Side-chain replacements in a nanobody against a bacterial UPF0313 protein

The starting design is a nanobody modelled against a bacterial UPF0313 domain-containing protein. All structures and outcomes here are computed predictions, plausible but untested by experiment.

Target: MFLPTTPEEFKKLGWDRADVLLVSGDSYIDSPFIGTAVIGRALTQAGFRVGIIAQPDVTSSADIGRLGEPRLFWGVTGGSIDSMVANYTASRKKRHSDDYTPGGVNDRRPDRAVIVYANLIRRYFKDTAPIVLGGIEASLRRVTHYDYWSDRLRRPILFDAKANYLLYGCLLYTSDGADERVGGSFGRCVLCS

Starting nanobody: QVQLVESGGGLVQAGGSLRLSCAASLYIDGFFLSAWFRRAPGKEREFVAAIRSVGDITYYADSVKGRFTISRDHAKNTVSLQMNSLRPEDTAVYYCAILVLDSSGGGFALKSYWGQGTRVTVSA

In silico complex, binder last:
Amino acid sequence: MFLPTTPEEFKKLGWDRADVLLVSGDSYIDSPFIGTAVIGRALTQAGFRVGIIAQPDVTSSADIGRLGEPRLFWGVTGGSIDSMVANYTASRKKRHSDDYTPGGVNDRRPDRAVIVYANLIRRYFKDTAPIVLGGIEASLRRVTHYDYWSDRLRRPILFDAKANYLLYGCLLYTSDGADERVGGSFGRCVLCS
Amino acid sequence: QVQLVESGGGLVQAGGSLRLSCAASLYIDGFFLSAWFRRAPGKEREFVAAIRSVGDITYYADSVKGRFTISRDHAKNTVSLQMNSLRPEDTAVYYCAILVLDSSGGGFALKSYWGQGTRVTVSA
């Protein structure tokens, strides 16, 4: 079953507000290969109200804001593939097609989608639920990195997106002080003033 | 892994109060939700209340808002649900959950930990 993506679908479900909103650079398809569909179903099975905002219009804040604010958090991802890889060839030419956009034409995914989407949320909603970054685009940029597309070093994406959390594994502690760690580390929390 | 143990369930008359408690076997750092869910006989499991690890911000289902209060004791690694003005419709098995977000290649993953449940019965 598809998760709601419009205010009309919220009304049909009797929802005035979602618990979680997932914003993605991919179109929304209910498929085991689309990360937002997978996490959305898992959260729904747990009993949370989940809304999807796929490939919102980035020329204004109205589209990303169409479902209001979530009670618990925003999840922001560039999609199944890095937005710059999706949009450009290795020779830095704009790609004509995008398999994760309806119709296959590359006309919806913004460059640096994670940063763009997070910034739109913060611009439209000044004191909203935490913005949590995830997916390959965010994970590859968790630390200072060389950015091929601009040919320079850039700071961790958490700062450019002005987001609250970047997910990269988790730590597991035991009550006796011994633990078994999951690979990776928690992302750095950036509080916006 | 993380084990959750609920307590405090029982039989109570309508209008009464109960306090549920959930103890976690492990300390979890980072961003997560501690939550209560319930399942009434013949119904699907529904969200009741949650408390966010960062800032201890609370959230409630509309059906319990104003009557139920979720809280955390960080030192004891427990989460509690104070249930006041109980109604027969609150009769259910109440489950404690911890929901940890993680990253995956395509976005997000959810790792969830659930308790066995504690039964609450509210008589008319």

Numbering runs sequentially along each chain, not by an antibody scheme. The nanobody sits on the target using both its framework and its three binding loops, CDR1 to CDR3. Its L33, F37, F47 and L99 gather around target F48, while its F31 lies against target F73, P130, V132 and Y165. In CDR3, S103 and G107 hydrogen-bond to the backbone of target G135, and F108 rests among target I39, V76, V132, L167 and their neighbors. Each design is built on and compared with the best so far, called the incumbent.

What happens with L99→Y/G107→H, both in CDR3?

Result: The pair is predicted to destabilize the complex severely. In the incumbent, L99 touches target F48 and G107 shares a backbone hydrogen bond with target G135. The new design has no reliable placement. A hydroxyl may suit the nonpolar patch poorly, or histidine may crowd the backbone, but the two effects cannot be separated.

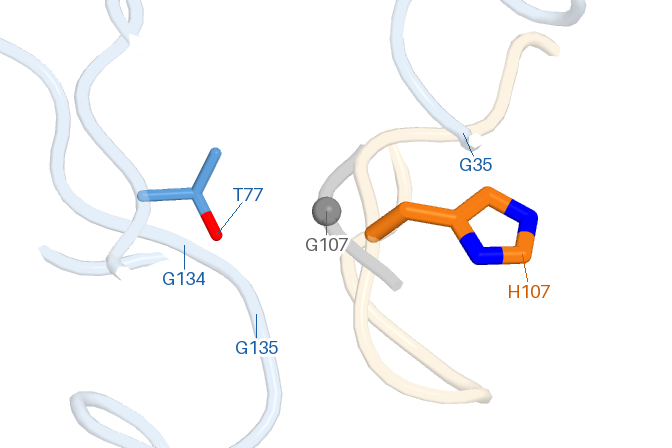
G107→H is shown with the old residue in gray, the new in orange, and target G35, T77, G134 and G135 in blue. Each close-up shows one of several predicted models, with close polar atoms joined by dashes; a bond that most other predictions lack is treated as absent in the text.

How does S103→T/L110→Y, in the same loop, fare?

Result: It underperforms badly in silico. Binder S103 hydrogen-bonds to target G135 and S139, and binder L110 leans on the target helix at A42 and L43. Both replacements add bulk, possibly too much, although no dependable pose emerges to show where.

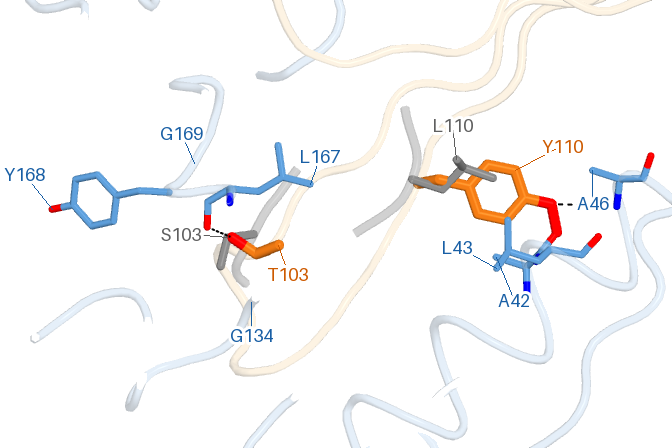
S103→T/L110→Y is shown with target A42, L43, A46, G134 and L167 to G169.

What does one added hydroxyl do, with F31→Y in CDR1?

Result: It is computed to be highly unfavorable. The phenylalanine occupies a largely nonpolar patch formed by target F73, P130, V132 and Y165, and with tyrosine the binding arrangement becomes uncertain. The hydroxyl probably finds either no room or no hydrogen-bond partner.

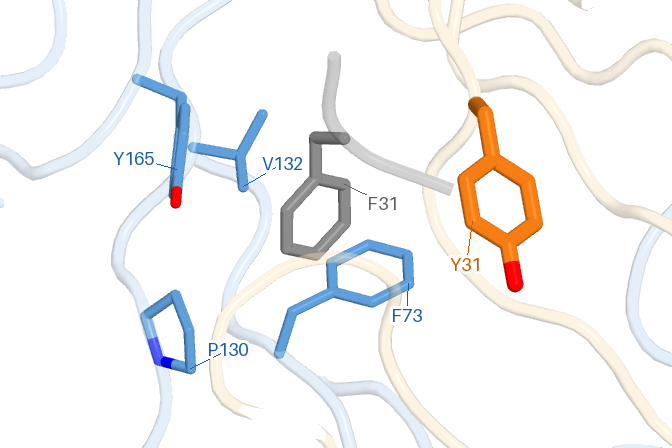
F31→Y is laid onto the earlier pose beside target F73, P130, V132 and Y165.

And if CDR1 takes L26→Y/F31→V?

Result: This design falls far short of the incumbent in silico and cannot be placed with confidence. Binder L26 originally touches target T174. Valine at 31 is nonpolar but may be too short to cover the patch that the ring fills, though the tyrosine at 26 could also be responsible.

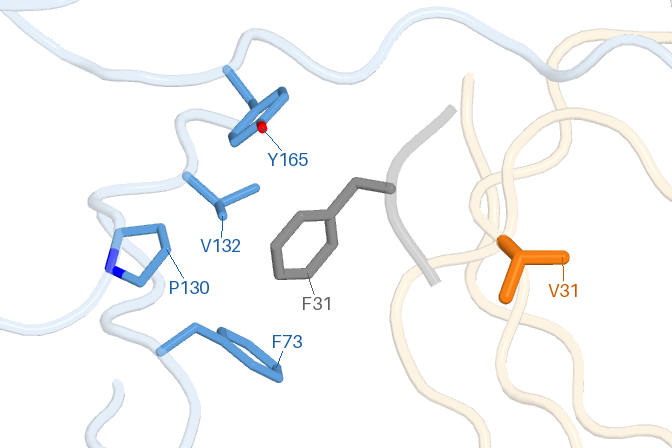
F31→V is laid onto the earlier pose beside target F73, P130, V132 and Y165.

What follows from Y27→F/V54→K, spanning CDR1 and CDR2?

Result: The pair is predicted to destabilize the complex. Binder Y27 only grazes target Y173, whereas binder V54 rests on target Y165. Putting a charge in place of that nonpolar contact is a plausible cost, but the new contacts are unresolved and neither replacement is tested alone.

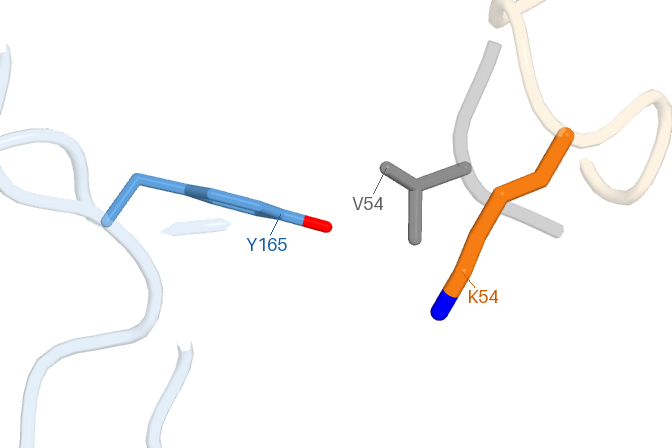
V54→K is laid onto the earlier pose next to target Y165.

How does the complex respond to G55→D in CDR2?

Result: The replacement is computed to be favorable, and this design becomes the incumbent. Neither glycine nor aspartate keeps a consistent contact with the target here, so the contacts do not explain the gain.

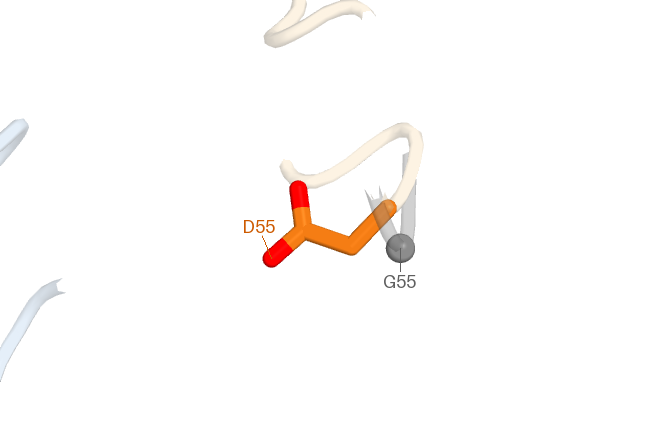
G55→D is shown with no target residue close enough to draw.

What about D102→S in CDR3?

Result: It is predicted to stabilize the complex greatly and is carried forward. Aspartate lies against target G169 and hydrogen-bonds to its backbone, while serine lies against target L171. Elsewhere, binder Y27 and D29 gain backbone hydrogen bonds with target V182, and Y27 meets target R181, although binder F108 loses target T77. Removing the negative charge may let CDR3 settle in a way that also brings CDR1 alongside the target strand.

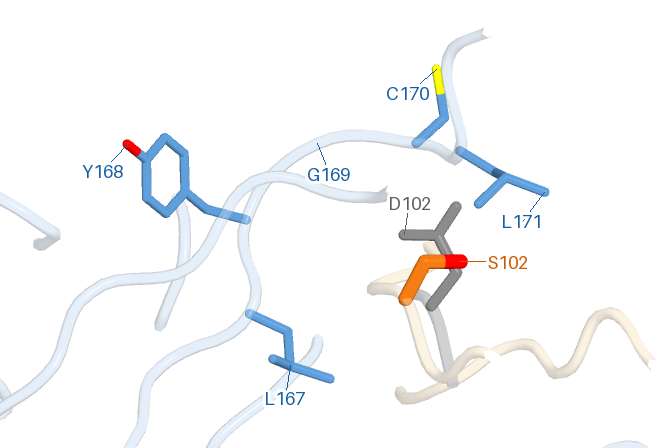
D102→S is shown with target L167, Y168, G169, C170 and L171.

Where does D29→S/S102→K, in CDR1 and CDR3, leave the design?

Result: It is about level in silico, so the incumbent stays. Binder residue 29 trades a salt bridge to target R181 and a backbone bond to V182 for contact with target R188, and the lysine touches target C170. The pose shifts, and binder L26 and Y27 lose their hold on target E180 to V182. The new contacts may offset the lost ones.

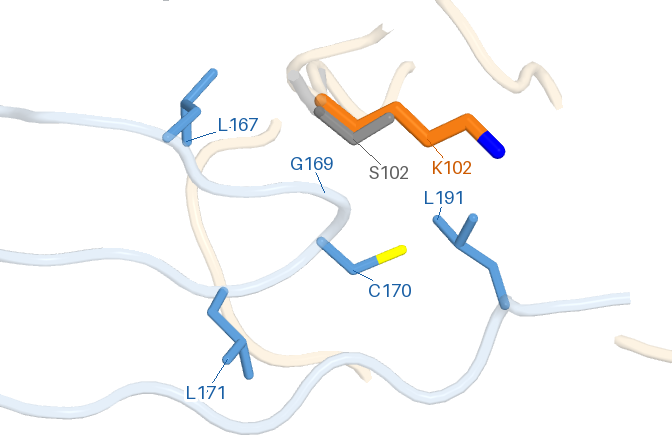
S102→K is shown with target L167, G169, C170, L171 and L191.

What is the effect of I57→R in CDR2?

Result: It is computed to be roughly neutral and is not kept. Neither side chain engages the target consistently, which probably leaves the added charge free to face solvent.

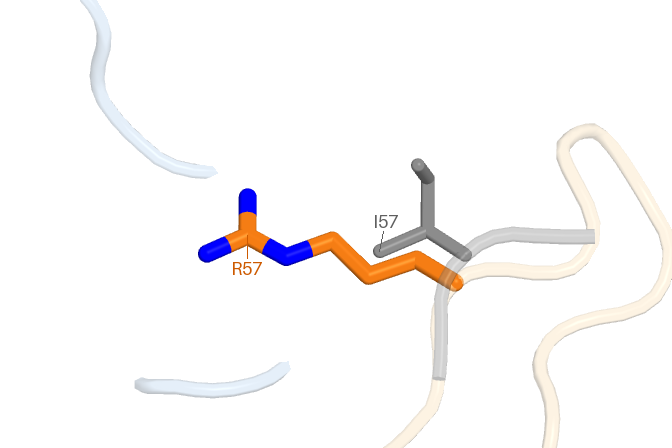
I57→R is shown with no target residue close enough to draw.

What comes of S34→G in CDR1?

Result: Predicted stability is about the same, and serine stays. Position 34 has no lasting target contact in either form. Binder L101 gains a contact with target I39, without evident benefit.

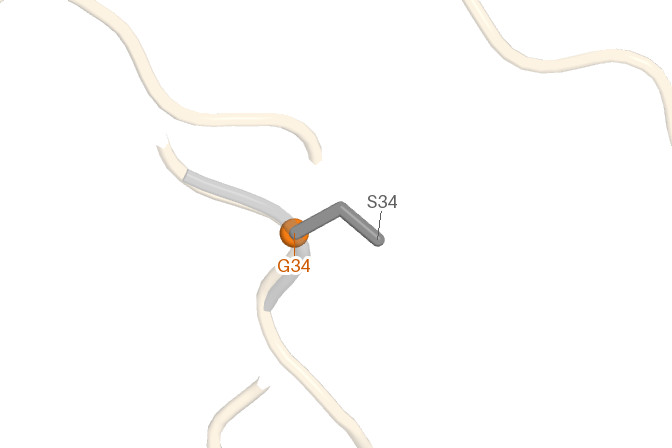
S34→G is shown with no target residue close enough to draw.

How does CDR3 take S104→D/F108→N?

Result: The pair is computed to be strongly unfavorable, leaving no trustworthy pose. Binder S104 only brushes target G135 and I136, but F108 nestles among target I39, G75, V76, V132, L133, G134 and L167. A small polar amide in that hydrophobic pocket is the likelier cause, though the new charge at 104 may contribute.

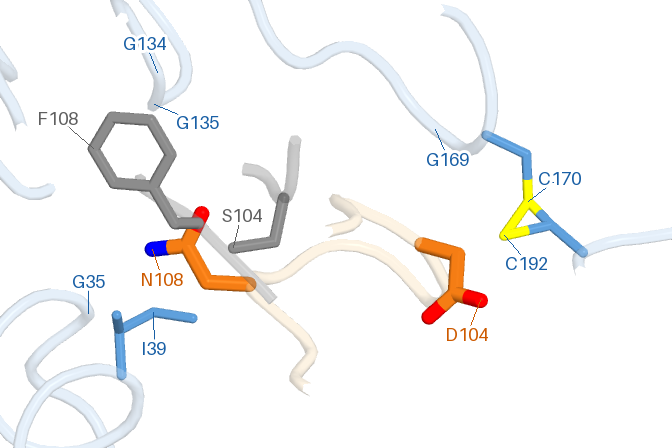
S104→D/F108→N is shown with target G35, I39, G134, G135, G169, C170 and C192.

What if CDR3 carries L99→F?

Result: The design roughly ties in silico, and leucine is retained. Phenylalanine keeps the contact with target F48 and adds target A46, while binder S102 picks up target C170. A ring apparently fits here, which suggests that the earlier L99→Y/G107→H suffers from the hydroxyl or the histidine, although the incumbent has since changed.

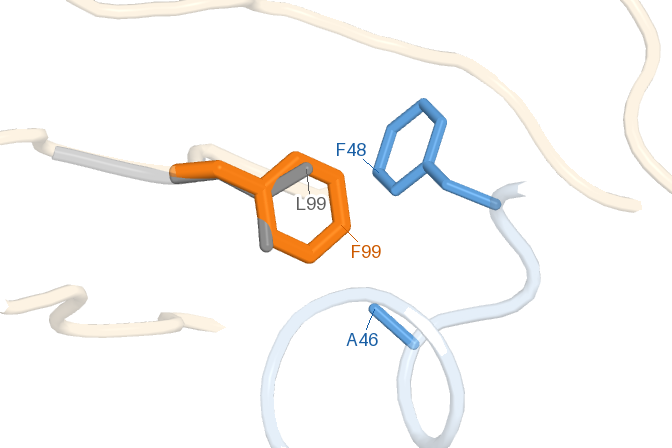
L99→F is shown with target A46 and F48.

And S103→I/Y113→N, also in CDR3?

Result: A large destabilization is predicted, and the nanobody's placement becomes unclear. Binder S103 hydrogen-bonds to target S139 and the backbones of G135 and L167, while binder Y113 merely skims target L171 and V182. Isoleucine has no hydroxyl for those bonds. Since the design with threonine also does poorly, small size may matter too, but both designs carry a second replacement.

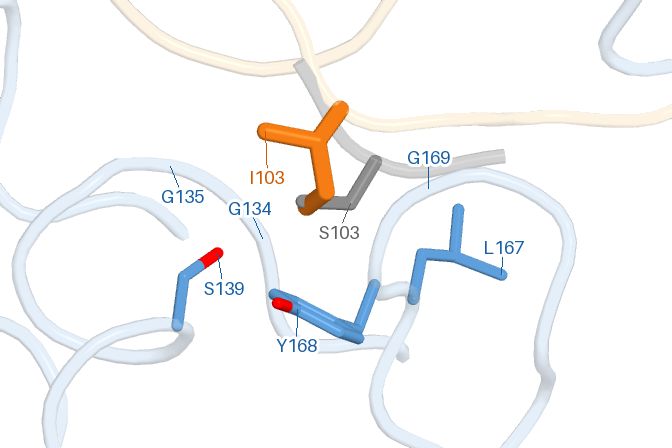
S103→I is shown with target G134, G135, S139 and L167 to G169.

What does Y27→L do in CDR1?

Result: It is computed to make little difference and is set aside. Tyrosine lies against target R181 and pairs its backbone with V182, whereas leucine just reaches target V190. Binder L26 and D29 also let go of that strand, and binder F31 gains target L172. These CDR1 strand contacts therefore seem dispensable, and may not be the main reason for the gain from D102→S.

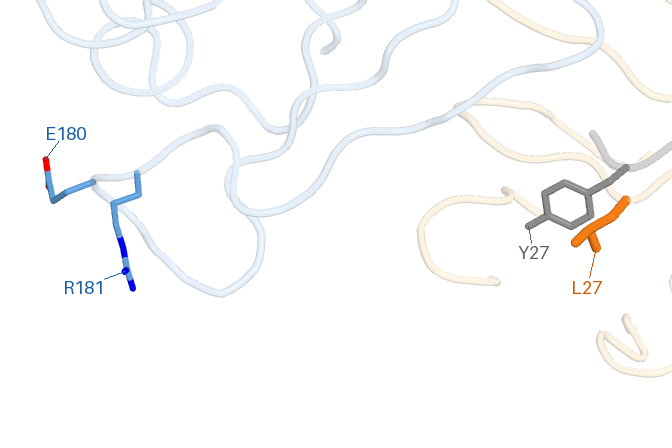
Y27→L is shown with target E180 and R181.

How does G106→L in CDR3 compare?

Result: It performs much like the incumbent in silico, so glycine remains. The glycine's backbone hydrogen bond to target T77 gives way to glancing contacts with target P32, F33, G35 and S80. Binder G105 loses its bond to target I136, while binder F108 regains target T77. The loop seems to accommodate leucine by exchanging contacts.

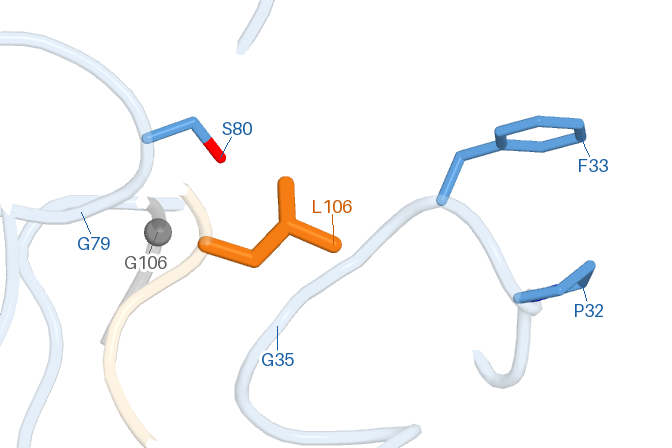
G106→L is shown with target P32, F33, G35, G79 and S80.

What happens with the CDR3 replacement L110→Y on its own?

Result: It underperforms in silico. Tyrosine keeps leucine's contacts with target A42 and L43 and adds I39. Binder Y113 gains target V182, but binder F31 loses target F73, so the larger ring may disturb the fit elsewhere. The loss is smaller than with S103→T/L110→Y, hinting that threonine carries its own cost, though the incumbents differ.

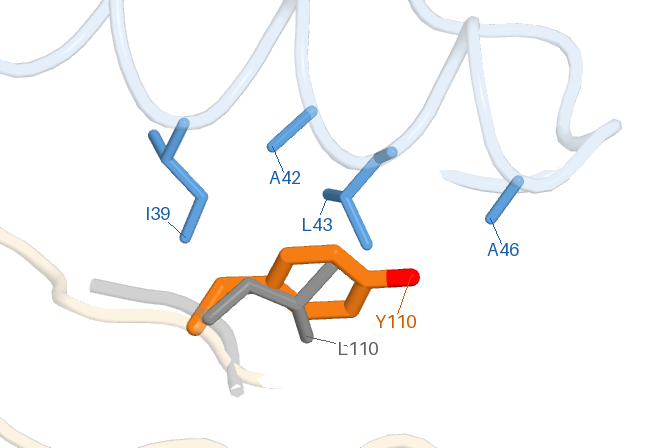
L110→Y is shown with target I39, A42, L43 and A46.

What does A50→T/R52→L in CDR2 bring?

Result: The design outperforms the incumbent in silico and takes its place. Alanine makes no regular contact, while threonine reaches target F48 and L72. Leucine gives up arginine's hydrogen bond to the backbone of target L72 and only lightly meets L72, F73 and P130. Binder L33 gains target L72, and binder D55 now hydrogen-bonds to target Y165, while binder V54 and Y59 lose contacts with target R188 and L72, respectively. Fuller coverage of the nonpolar patch may explain the gain, but neither replacement can be credited alone.

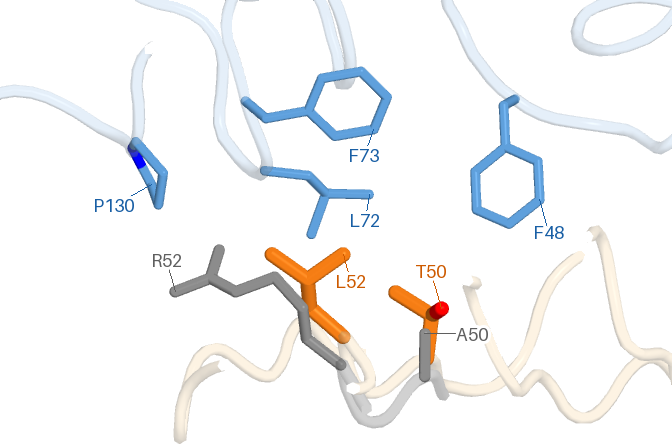
A50→T/R52→L is shown with target F48, L72, F73 and P130.

What is the outcome of G105→P in CDR3?

Result: No appreciable change in stability is predicted, and glycine is kept. Both residues form the backbone hydrogen bond with target I136, suggesting that the loop's shape already suits proline's restricted geometry.

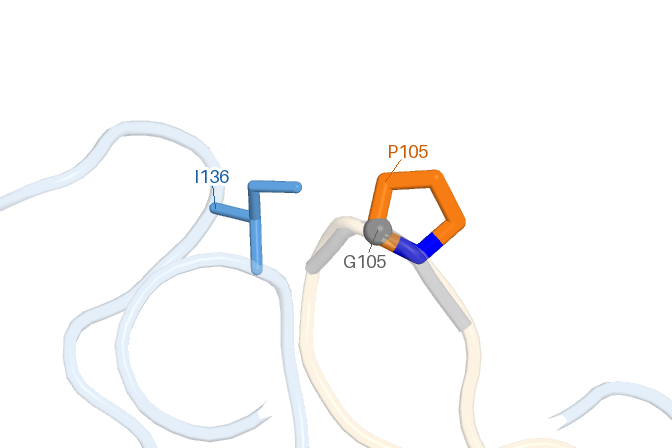
G105→P is shown with target I136.

The best design overall carries A50→T/R52→L/G55→D/D102→S and far outperforms the start in silico.

Final nanobody: QVQLVESGGGLVQAGGSLRLSCAASLYIDGFFLSAWFRRAPGKEREFVATILSVDDITYYADSVKGRFTISRDHAKNTVSLQMNSLRPEDTAVYYCAILVLSSSGGGFALKSYWGQGTRVTVSA

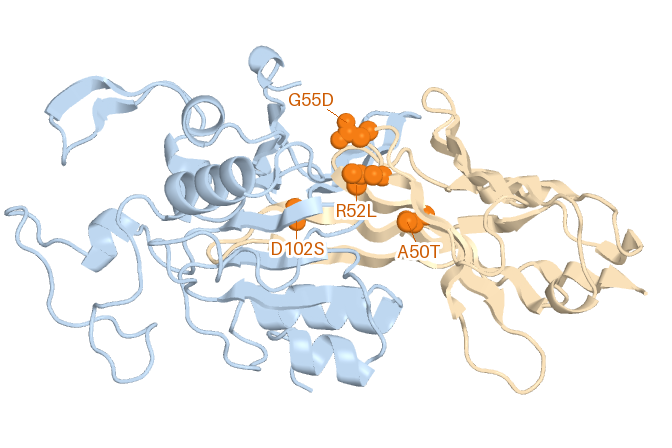
The final complex is shown with the target in pale blue, the binder in pale orange, and side chains that differ from the start as orange spheres.

For this target, the predictions favor closely fitted nonpolar side chains on the binder: phenylalanine at 31 against target F73, V132 and Y165, probably phenylalanine at 108 in the pocket lined by target I39, V76 and L167, and leucine at 110 on the target helix. Binder L33, F37, F47 and T50 surround target F48, joined by either leucine or phenylalanine at 99.

They also favor small residues where CDR3 meets the target's backbone, with serine over aspartate at 102 and, on evidence from paired replacements, serine at 103 and glycine at 107. In CDR2 they prefer aspartate at 55, and threonine at 50 together with leucine at 52. Binder positions 27, 34, 57, 105 and 106 each tolerate a replacement without gain. The clearest choices to avoid are tyrosine at 31 or 110 and aspartate at 102. Less certainly, the predictions also disfavor valine at 31, lysine at 54, a branched side chain at 103 and a small polar one at 108.